# Nanobody designs against a Fromanvirus minor tail protein

The target is the minor tail protein of an unclassified Fromanvirus, possibly just one domain of it.

Target sequence: MNPNDHYTFAIYYEAQQEIDGPWLPYISVCADLEEAQMVYAIAGPAFSQDPTIRNFVLVYSPKLNWQPYTG

Starting nanobody, numbered sequentially along the chain: QVQLQESGGGLVQAGGSLRLSCAASGTTSNILATGWYRQAPGKERELVASITSRDGTKYADSVKGRFTISRDNAKNTVYLQMNSLKPEDTAVYYCAVVRVDLAQGGQLNLYWGQGTQVTVSS

Computed backbone of the complex, before any changes:
């Protein structure tokens, strides 16, 4: 089973624009699992060094399957 | 957009040294980290070393103690000093950069160089 056929992969993280400001969520959608893994491996250490970033994780979700609205 | 130019590859005898360079140009603000990957024929791509914008470094176990990654912000360039080279280090080496695109809502963009060949003869 190729997970790229069924799932979308992304990097989720939260950030403050300034110290003690609100934590805002961000999601960075990747082309596939391989890209998400490479971004996670390269950027993960940078996020751990930044106190204004938290909850940095590789995430996935089933691919969307849009259907016509009939009702 | 970020453009990456690798240089410094070549042919070297086992035990020798090479220094790879990865020069970044274009929109180089908000680069979070740069990594060196390598891929030998028939093998999967392997992260060899990475360095963050705050000089945090990480190395694959196979290269620890032999390779050193560093950066020069004035030149927007990241270096990989490769010492005590082994035939097993033979591969195409690729530079990769992760940049935060603040104009795109914090999207993390991955950029690649075209690669530079390193060949270590026994």
């Amino acid at each position: 089973m190729n997970p790229n056929d069924h799932y979308t992969f992304a990097i989720y993280y939260e950030a403050q624009q300034e110290i003690d400001g609100p934590w805002l969520p961000y999601i960075s959608v990747c082309a596939d699992l391989e890209e998400a893994q490479m971004v996670y491996a390269i950027a993960g250490p940078a996020f751990s060094q930044d106190p204004t970033i938290r909850n940095f994780v590789l995430v996935y979700s089933p691919k969307l399957n849009w259907q016509p609205y009939t009702g | 957009q970020v453009q990456l130019q690798e240089s410094g590859g070549g042919l070297v005898q086992a035990g020798g040294s090479l220094r790879l360079s990865c020069a970044a140009s274009g929109t180089t603000s908000n680069i979070l980290a740069t990594g060196w990957y390598r891929q030998a024929p028939g093998k999967e791509r392997e992260l060899v070393a990475s360095i963050t914008s705050r000089d945090g470094t990480k190395y694959a176990d196979s290269v620890k103690g032999r390779f050193t990654i560093s950066r020069d912000n004035a030149k927007n360039t990241v270096y990989l000093q490769m010492n005590s080279l082994k035939p097993e280090d033979t591969a195409v080496y690729y530079c990769a950069v992760v940049r935060v695109d603040l104009a795109q809502g914090g999207q993390l963009n991955l950029y690649w160089g075209q690669g530079t060949q390193v060949t270590v003869s026994s």

All structures and binding changes described here are computed predictions rather than measurements.

Design 1. R54V leaves predicted binding about level with the starting baseline. In the binder's CDR2, R54 lies against target Q49 and D50, hydrogen bonding to the Q49 backbone and forming a salt bridge with D50. Valine only grazes Q49, so these polar contacts seem to add little, perhaps because water competes for them. The baseline stays.

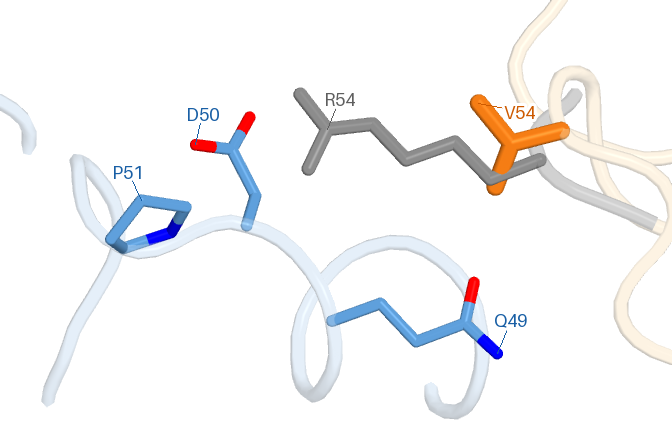
R54V beside target Q49, D50 and P51, with the old side chain gray, the new one orange and target residues blue. These views use one predicted model apiece and draw its polar contacts as dashes; only those that persist from model to model count as bonds in the text.

Design 2. G56Y+G105V is predicted to diminish binding and is dropped. The CDR2 tyrosine reaches target Q49, D50 and P51, where glycine only brushed Q49, and the CDR3 valine meets target I27. But the nanobody shifts, gaining some contacts while binder A33, Y37 and R54 lose target I42, M38 and D50, respectively. The new contacts apparently fail to repay that displacement.

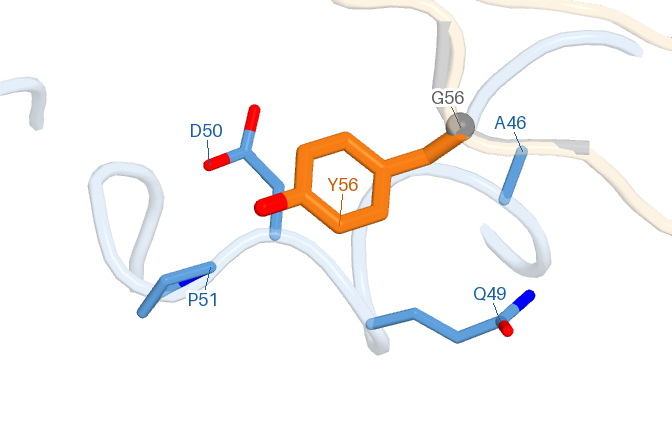
G56Y near target Q49, D50 and P51, with the old binder laid onto the new pose.

Design 3. With R54G+G105N, computed binding holds roughly steady. Glycine gives up the arginine's bonds to target Q49 and D50, while asparagine settles against target Y26, which G105 hardly reached. Both changes may be neutral, or they may offset each other. Neither is kept.

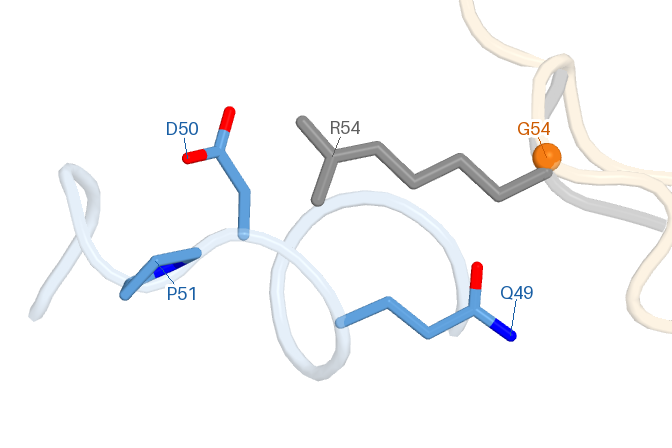
R54G beside target Q49, D50 and P51.

Design 4. The predicted effect of Q107L+L108V is negative, so the baseline stands. In CDR3, leucine loses Q107's hydrogen bonds to target S28 and the V29 backbone. L108 sits among target I11, Y13, S28, V39 and F47, between strands and helices; the shorter valine keeps the backbone bond to S28 but no longer reaches I11, V39 or F47. Either loss could matter, despite new contacts from binder L32 and L102.

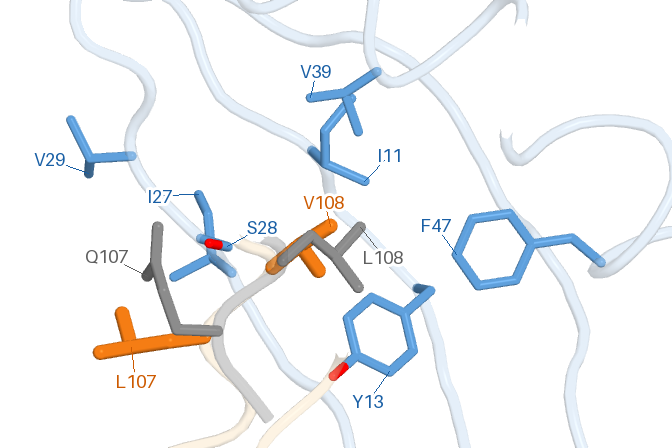
Q107L+L108V among target I11, Y13, S28, V29, V39 and F47.

Design 5. G106I sends computed binding sharply down and is discarded. The backbone of this CDR3 glycine hydrogen bonds to target Y13, and with isoleucine the nanobody cannot be placed reliably. Branching close to the backbone may disfavor the loop shape that bond needs.

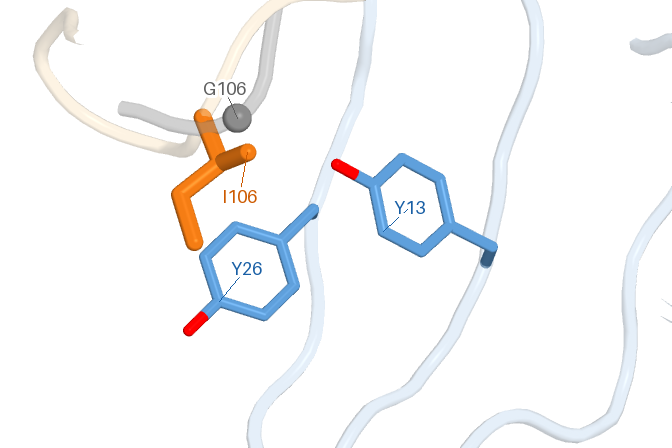
G106I near target Y13 and Y26, with the variant laid onto the earlier pose.

Design 6. Q107F+L108F is predicted to diminish binding greatly, and it too is dropped. No dependable binding geometry emerges. Phenylalanine cannot supply Q107's side-chain hydrogen bonding, and a rigid ring may not fit L108's pocket, though the two effects cannot be separated.

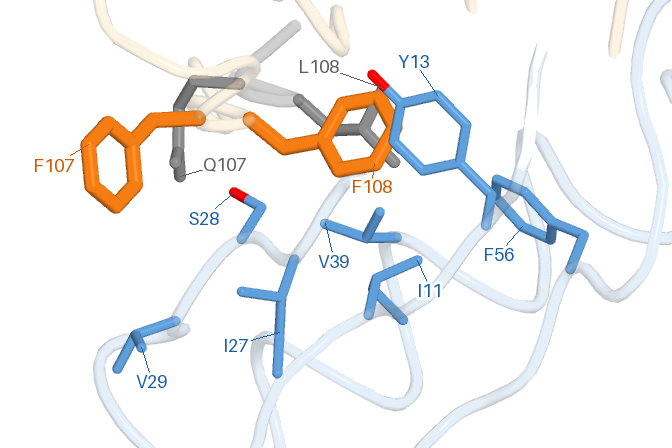
Q107F+L108F near target I11, Y13, S28, V29 and V39.

Design 7. For V98T, computed binding goes down and the baseline is retained. V98, in CDR3, rests on the target's helical V39 and I42; with threonine, the nanobody's position becomes uncertain. The two side chains are nearly the same shape, so the likely cost is a hydroxyl pressed against a nonpolar surface.

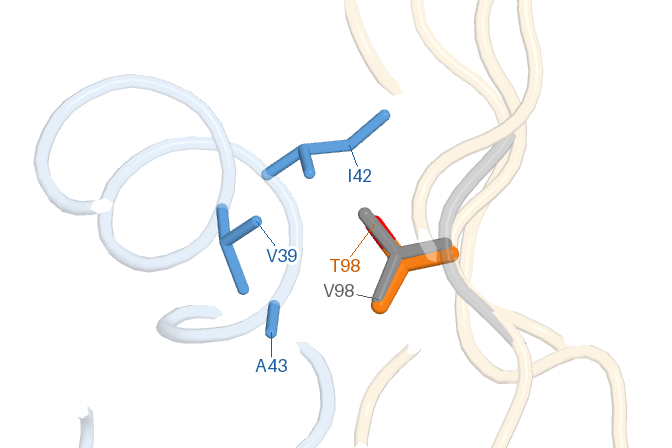
V98T beside target V39, I42 and A43.

Design 8. R54L+A96L has a negative predicted effect and is set aside. L54 touches target Q49 without the arginine's polar bonds. At the base of CDR3, L96 presses on target I42, which alanine only skimmed, and binder L32 gains target A46. Since valine was tolerated at 54, suspicion falls on the added bulk at 96, but the contacts do not settle it.

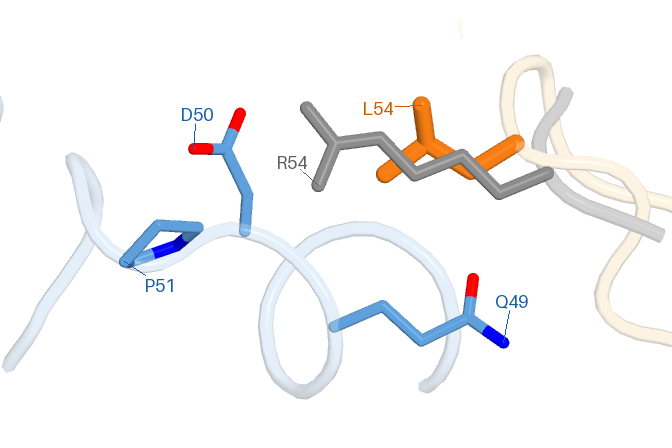
R54L beside target Q49, D50 and P51.

Design 9. L108Q is predicted to diminish binding, leaving the baseline in place. The complex no longer settles into a trustworthy arrangement. Leucine's pocket is largely hydrophobic, lined by target I11, Y13, V39 and F47, and an amide there would probably shed water without finding good hydrogen-bond partners.

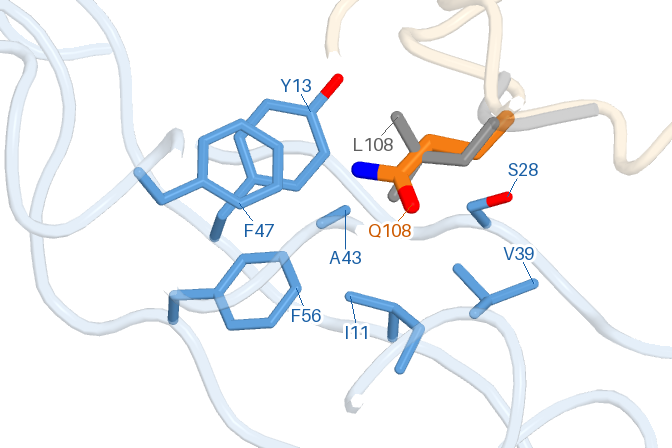
L108Q among target I11, Y13, S28, V39 and F47.

Design 10. R54G makes no appreciable difference to computed binding and is not adopted. Glycine holds no lasting contact with the target, which again suggests that the arginine's bonds to target Q49 and D50 are dispensable in this background.

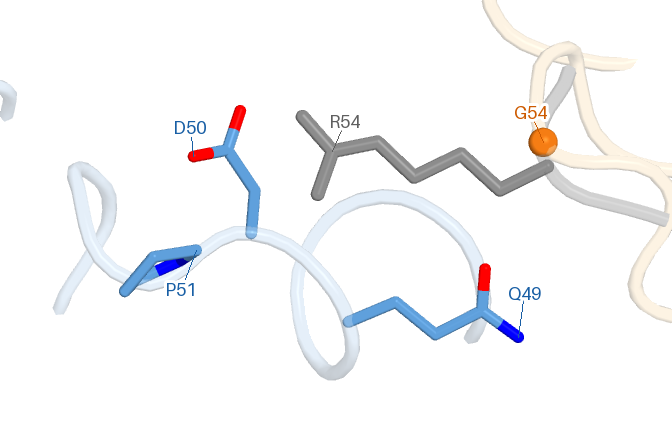
R54G near target Q49, D50 and P51.

Design 11. G106R is predicted to boost binding and becomes the baseline. Arginine preserves the backbone hydrogen bond to target Y13 and adds contact with target Y26. Its long, flexible side chain can lie along an aromatic ring, plausibly explaining the gain. Unlike isoleucine, it has no branch next to the backbone.

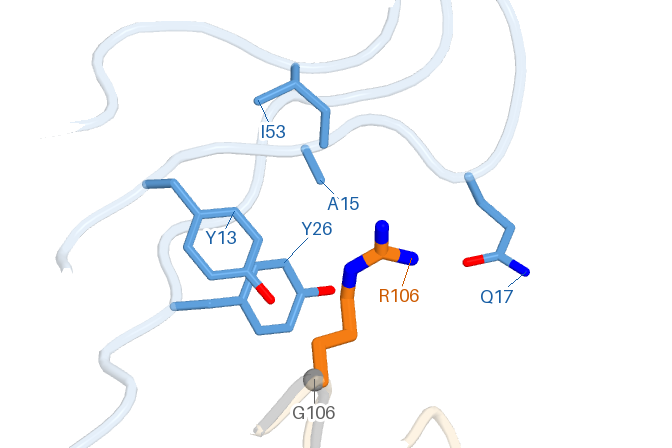
G106R near target Y13, A15 and Y26.

Design 12. Computed binding goes down steeply with K58R+L108I, so the baseline keeps only G106R. In CDR2, arginine touches target P45 as lysine did, and isoleucine retains all of leucine's partners and its backbone bond. The only loss is binder R54's packing against target Q49. These contacts do not explain so large a drop.

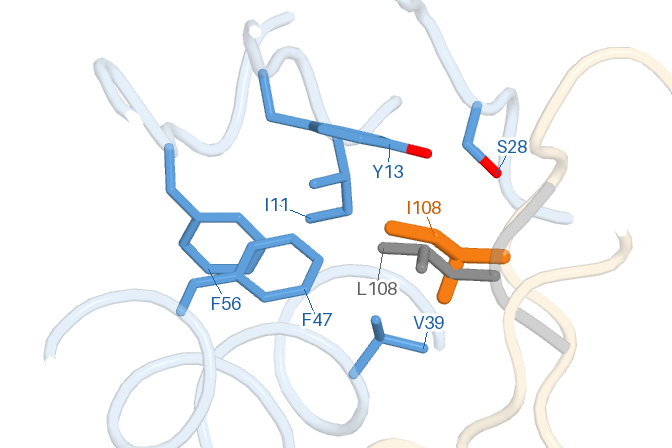
L108I among target I11, Y13, S28, V39 and F47.

Design 13. The predicted effect of L32F+V98D is strongly negative, and the pair is dropped. No reliable complex is obtained. L32, in CDR1, leaned on target F47, and a ring might crowd that spot. Aspartate brings a charge to target V39 and I42, where even threonine was unfavorable, making it the likelier cause.

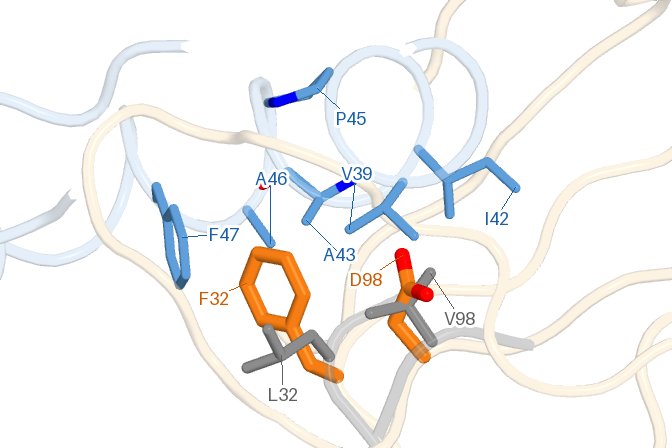
L32F+V98D near target V39, I42 and F47, with the variant laid onto the earlier pose.

Design 14. V98Y+L108M is predicted to diminish binding severely and is not carried forward. Again the nanobody's placement is uncertain. Tyrosine may be too large for valine's seat on target V39 and I42, and methionine may fill the neighboring pocket less snugly than leucine; either could be responsible.

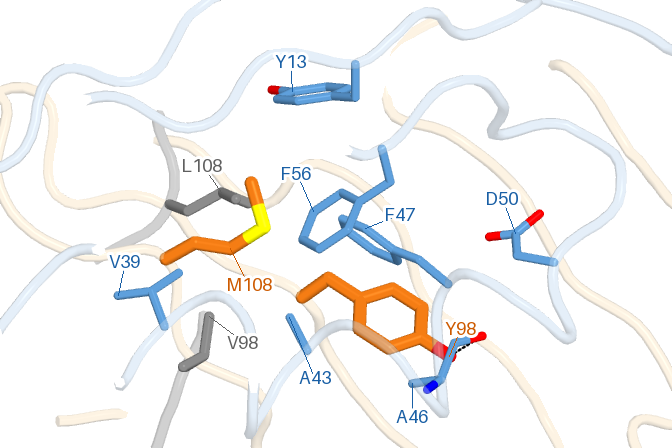
V98Y+L108M near target Y13, V39, A43 and F47.

Design 15. With A33G+N109Y, computed binding goes up, and both changes join G106R in the baseline. In CDR1, glycine largely gives up alanine's contact with target I42, while CDR3 residue 109 has no persistent target contact before or after. Binder L110 gains target E35, binder Y37 loses I42, and R54 loses its salt bridge. The benefit may be indirect, through loop shape or seating, and neither change can be credited alone.

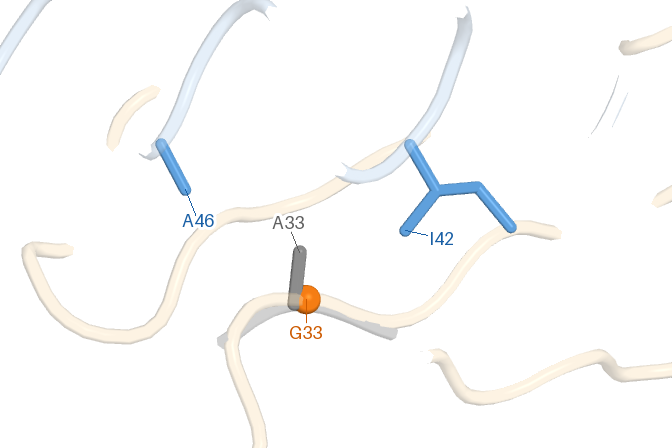
A33G beside target I42 and A46.

Design 16. R54G+K58N has a large negative predicted effect, so the baseline holds. Glycine loses the hydrogen bond to target Q49 and the contact with D50, and asparagine lets go of target P45. R54G was harmless earlier, which points toward K58N, although the background has changed and losing both CDR2 contacts together may be what matters.

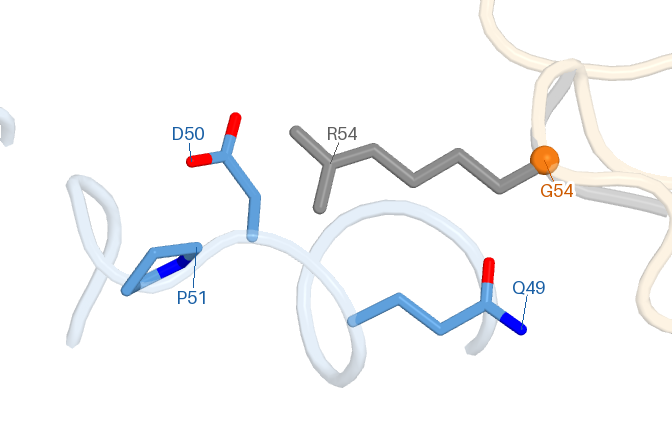
R54G next to target Q49, D50 and P51.

Design 17. G105I takes computed binding far down and is rejected. Isoleucine, like glycine, only brushes target Y26, so the contacts offer no explanation. Valine here also appeared in a weaker-predicted design, while asparagine appeared in a neutral one, suggesting that this stretch of CDR3 dislikes branching next to the backbone.

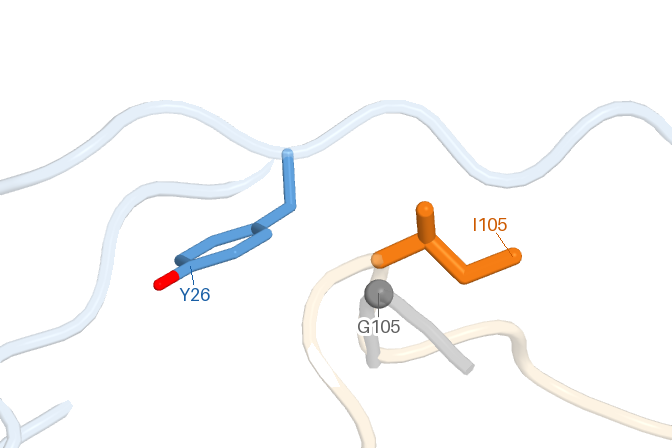
G105I beside target Y26.

Design 18. K58Y+A96W is predicted to diminish binding markedly, and the baseline is unchanged. The nanobody finds no convincing position. Tyrosine replaces the flexible lysine on target P45, and tryptophan adds considerable bulk near target I42. Crowding at 96 would agree with design 8, but neither change is isolated.

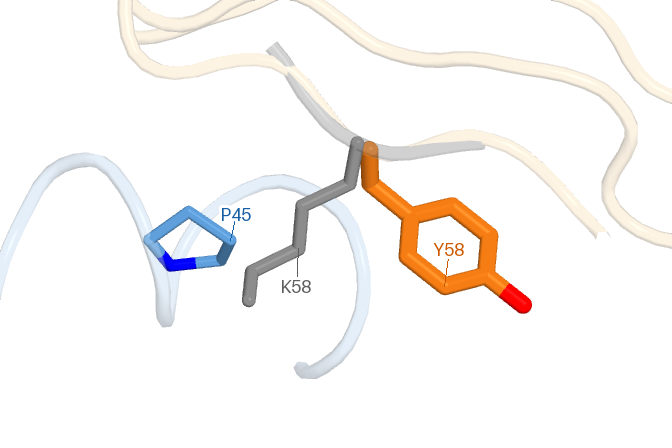
K58Y near target P45, with the variant laid onto the earlier pose.

The best overall is design 15, carrying A33G+G106R+N109Y. Its predicted binding is far better than the starting nanobody's, and its interface is modelled with confidence.

Final sequence: QVQLQESGGGLVQAGGSLRLSCAASGTTSNILGTGWYRQAPGKERELVASITSRDGTKYADSVKGRFTISRDNAKNTVYLQMNSLKPEDTAVYYCAVVRVDLAQGRQLYLYWGQGTQVTVSS

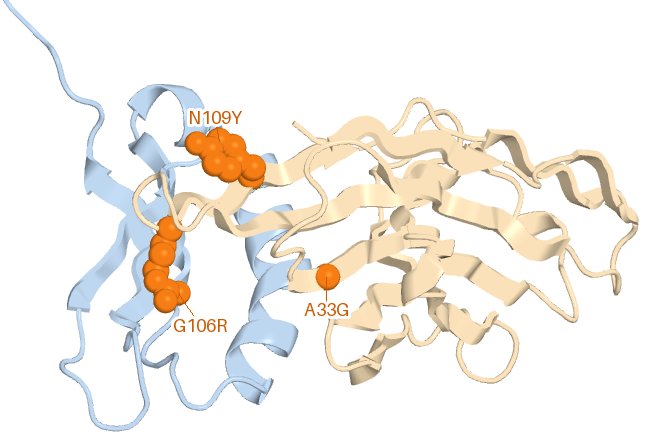
The final complex, with the target pale blue, the binder pale orange and side chains that differ from the start as orange spheres.

The predictions favor a closely fitted hydrophobic center. Binder L108 fills the pocket formed by target I11, Y13, V39 and F47 while bonding to S28 through its backbone, and V98 covers target V39 and I42. Every design that replaces either fares worse, and single changes argue specifically against polar groups there. Around them, binder L32 meets target F47, while L110 and framework Y37 and W112 cover target M38.

Along the target's strands, the predictions favor arginine at binder 106, bonded through its backbone to Y13 and lying against Y13, A15 and Y26, with Q107 retained beside S28. In CDR2, they favor keeping T52, which hydrogen bonds to target Q49, and K58 on target P45, though neither is tested alone; the salt bridge from binder 54 appears optional. G33 and Y109 are supported only as a pair. The changes to avoid are isoleucine at binder 105 or 106 and, less certainly, added bulk at 56 or 96.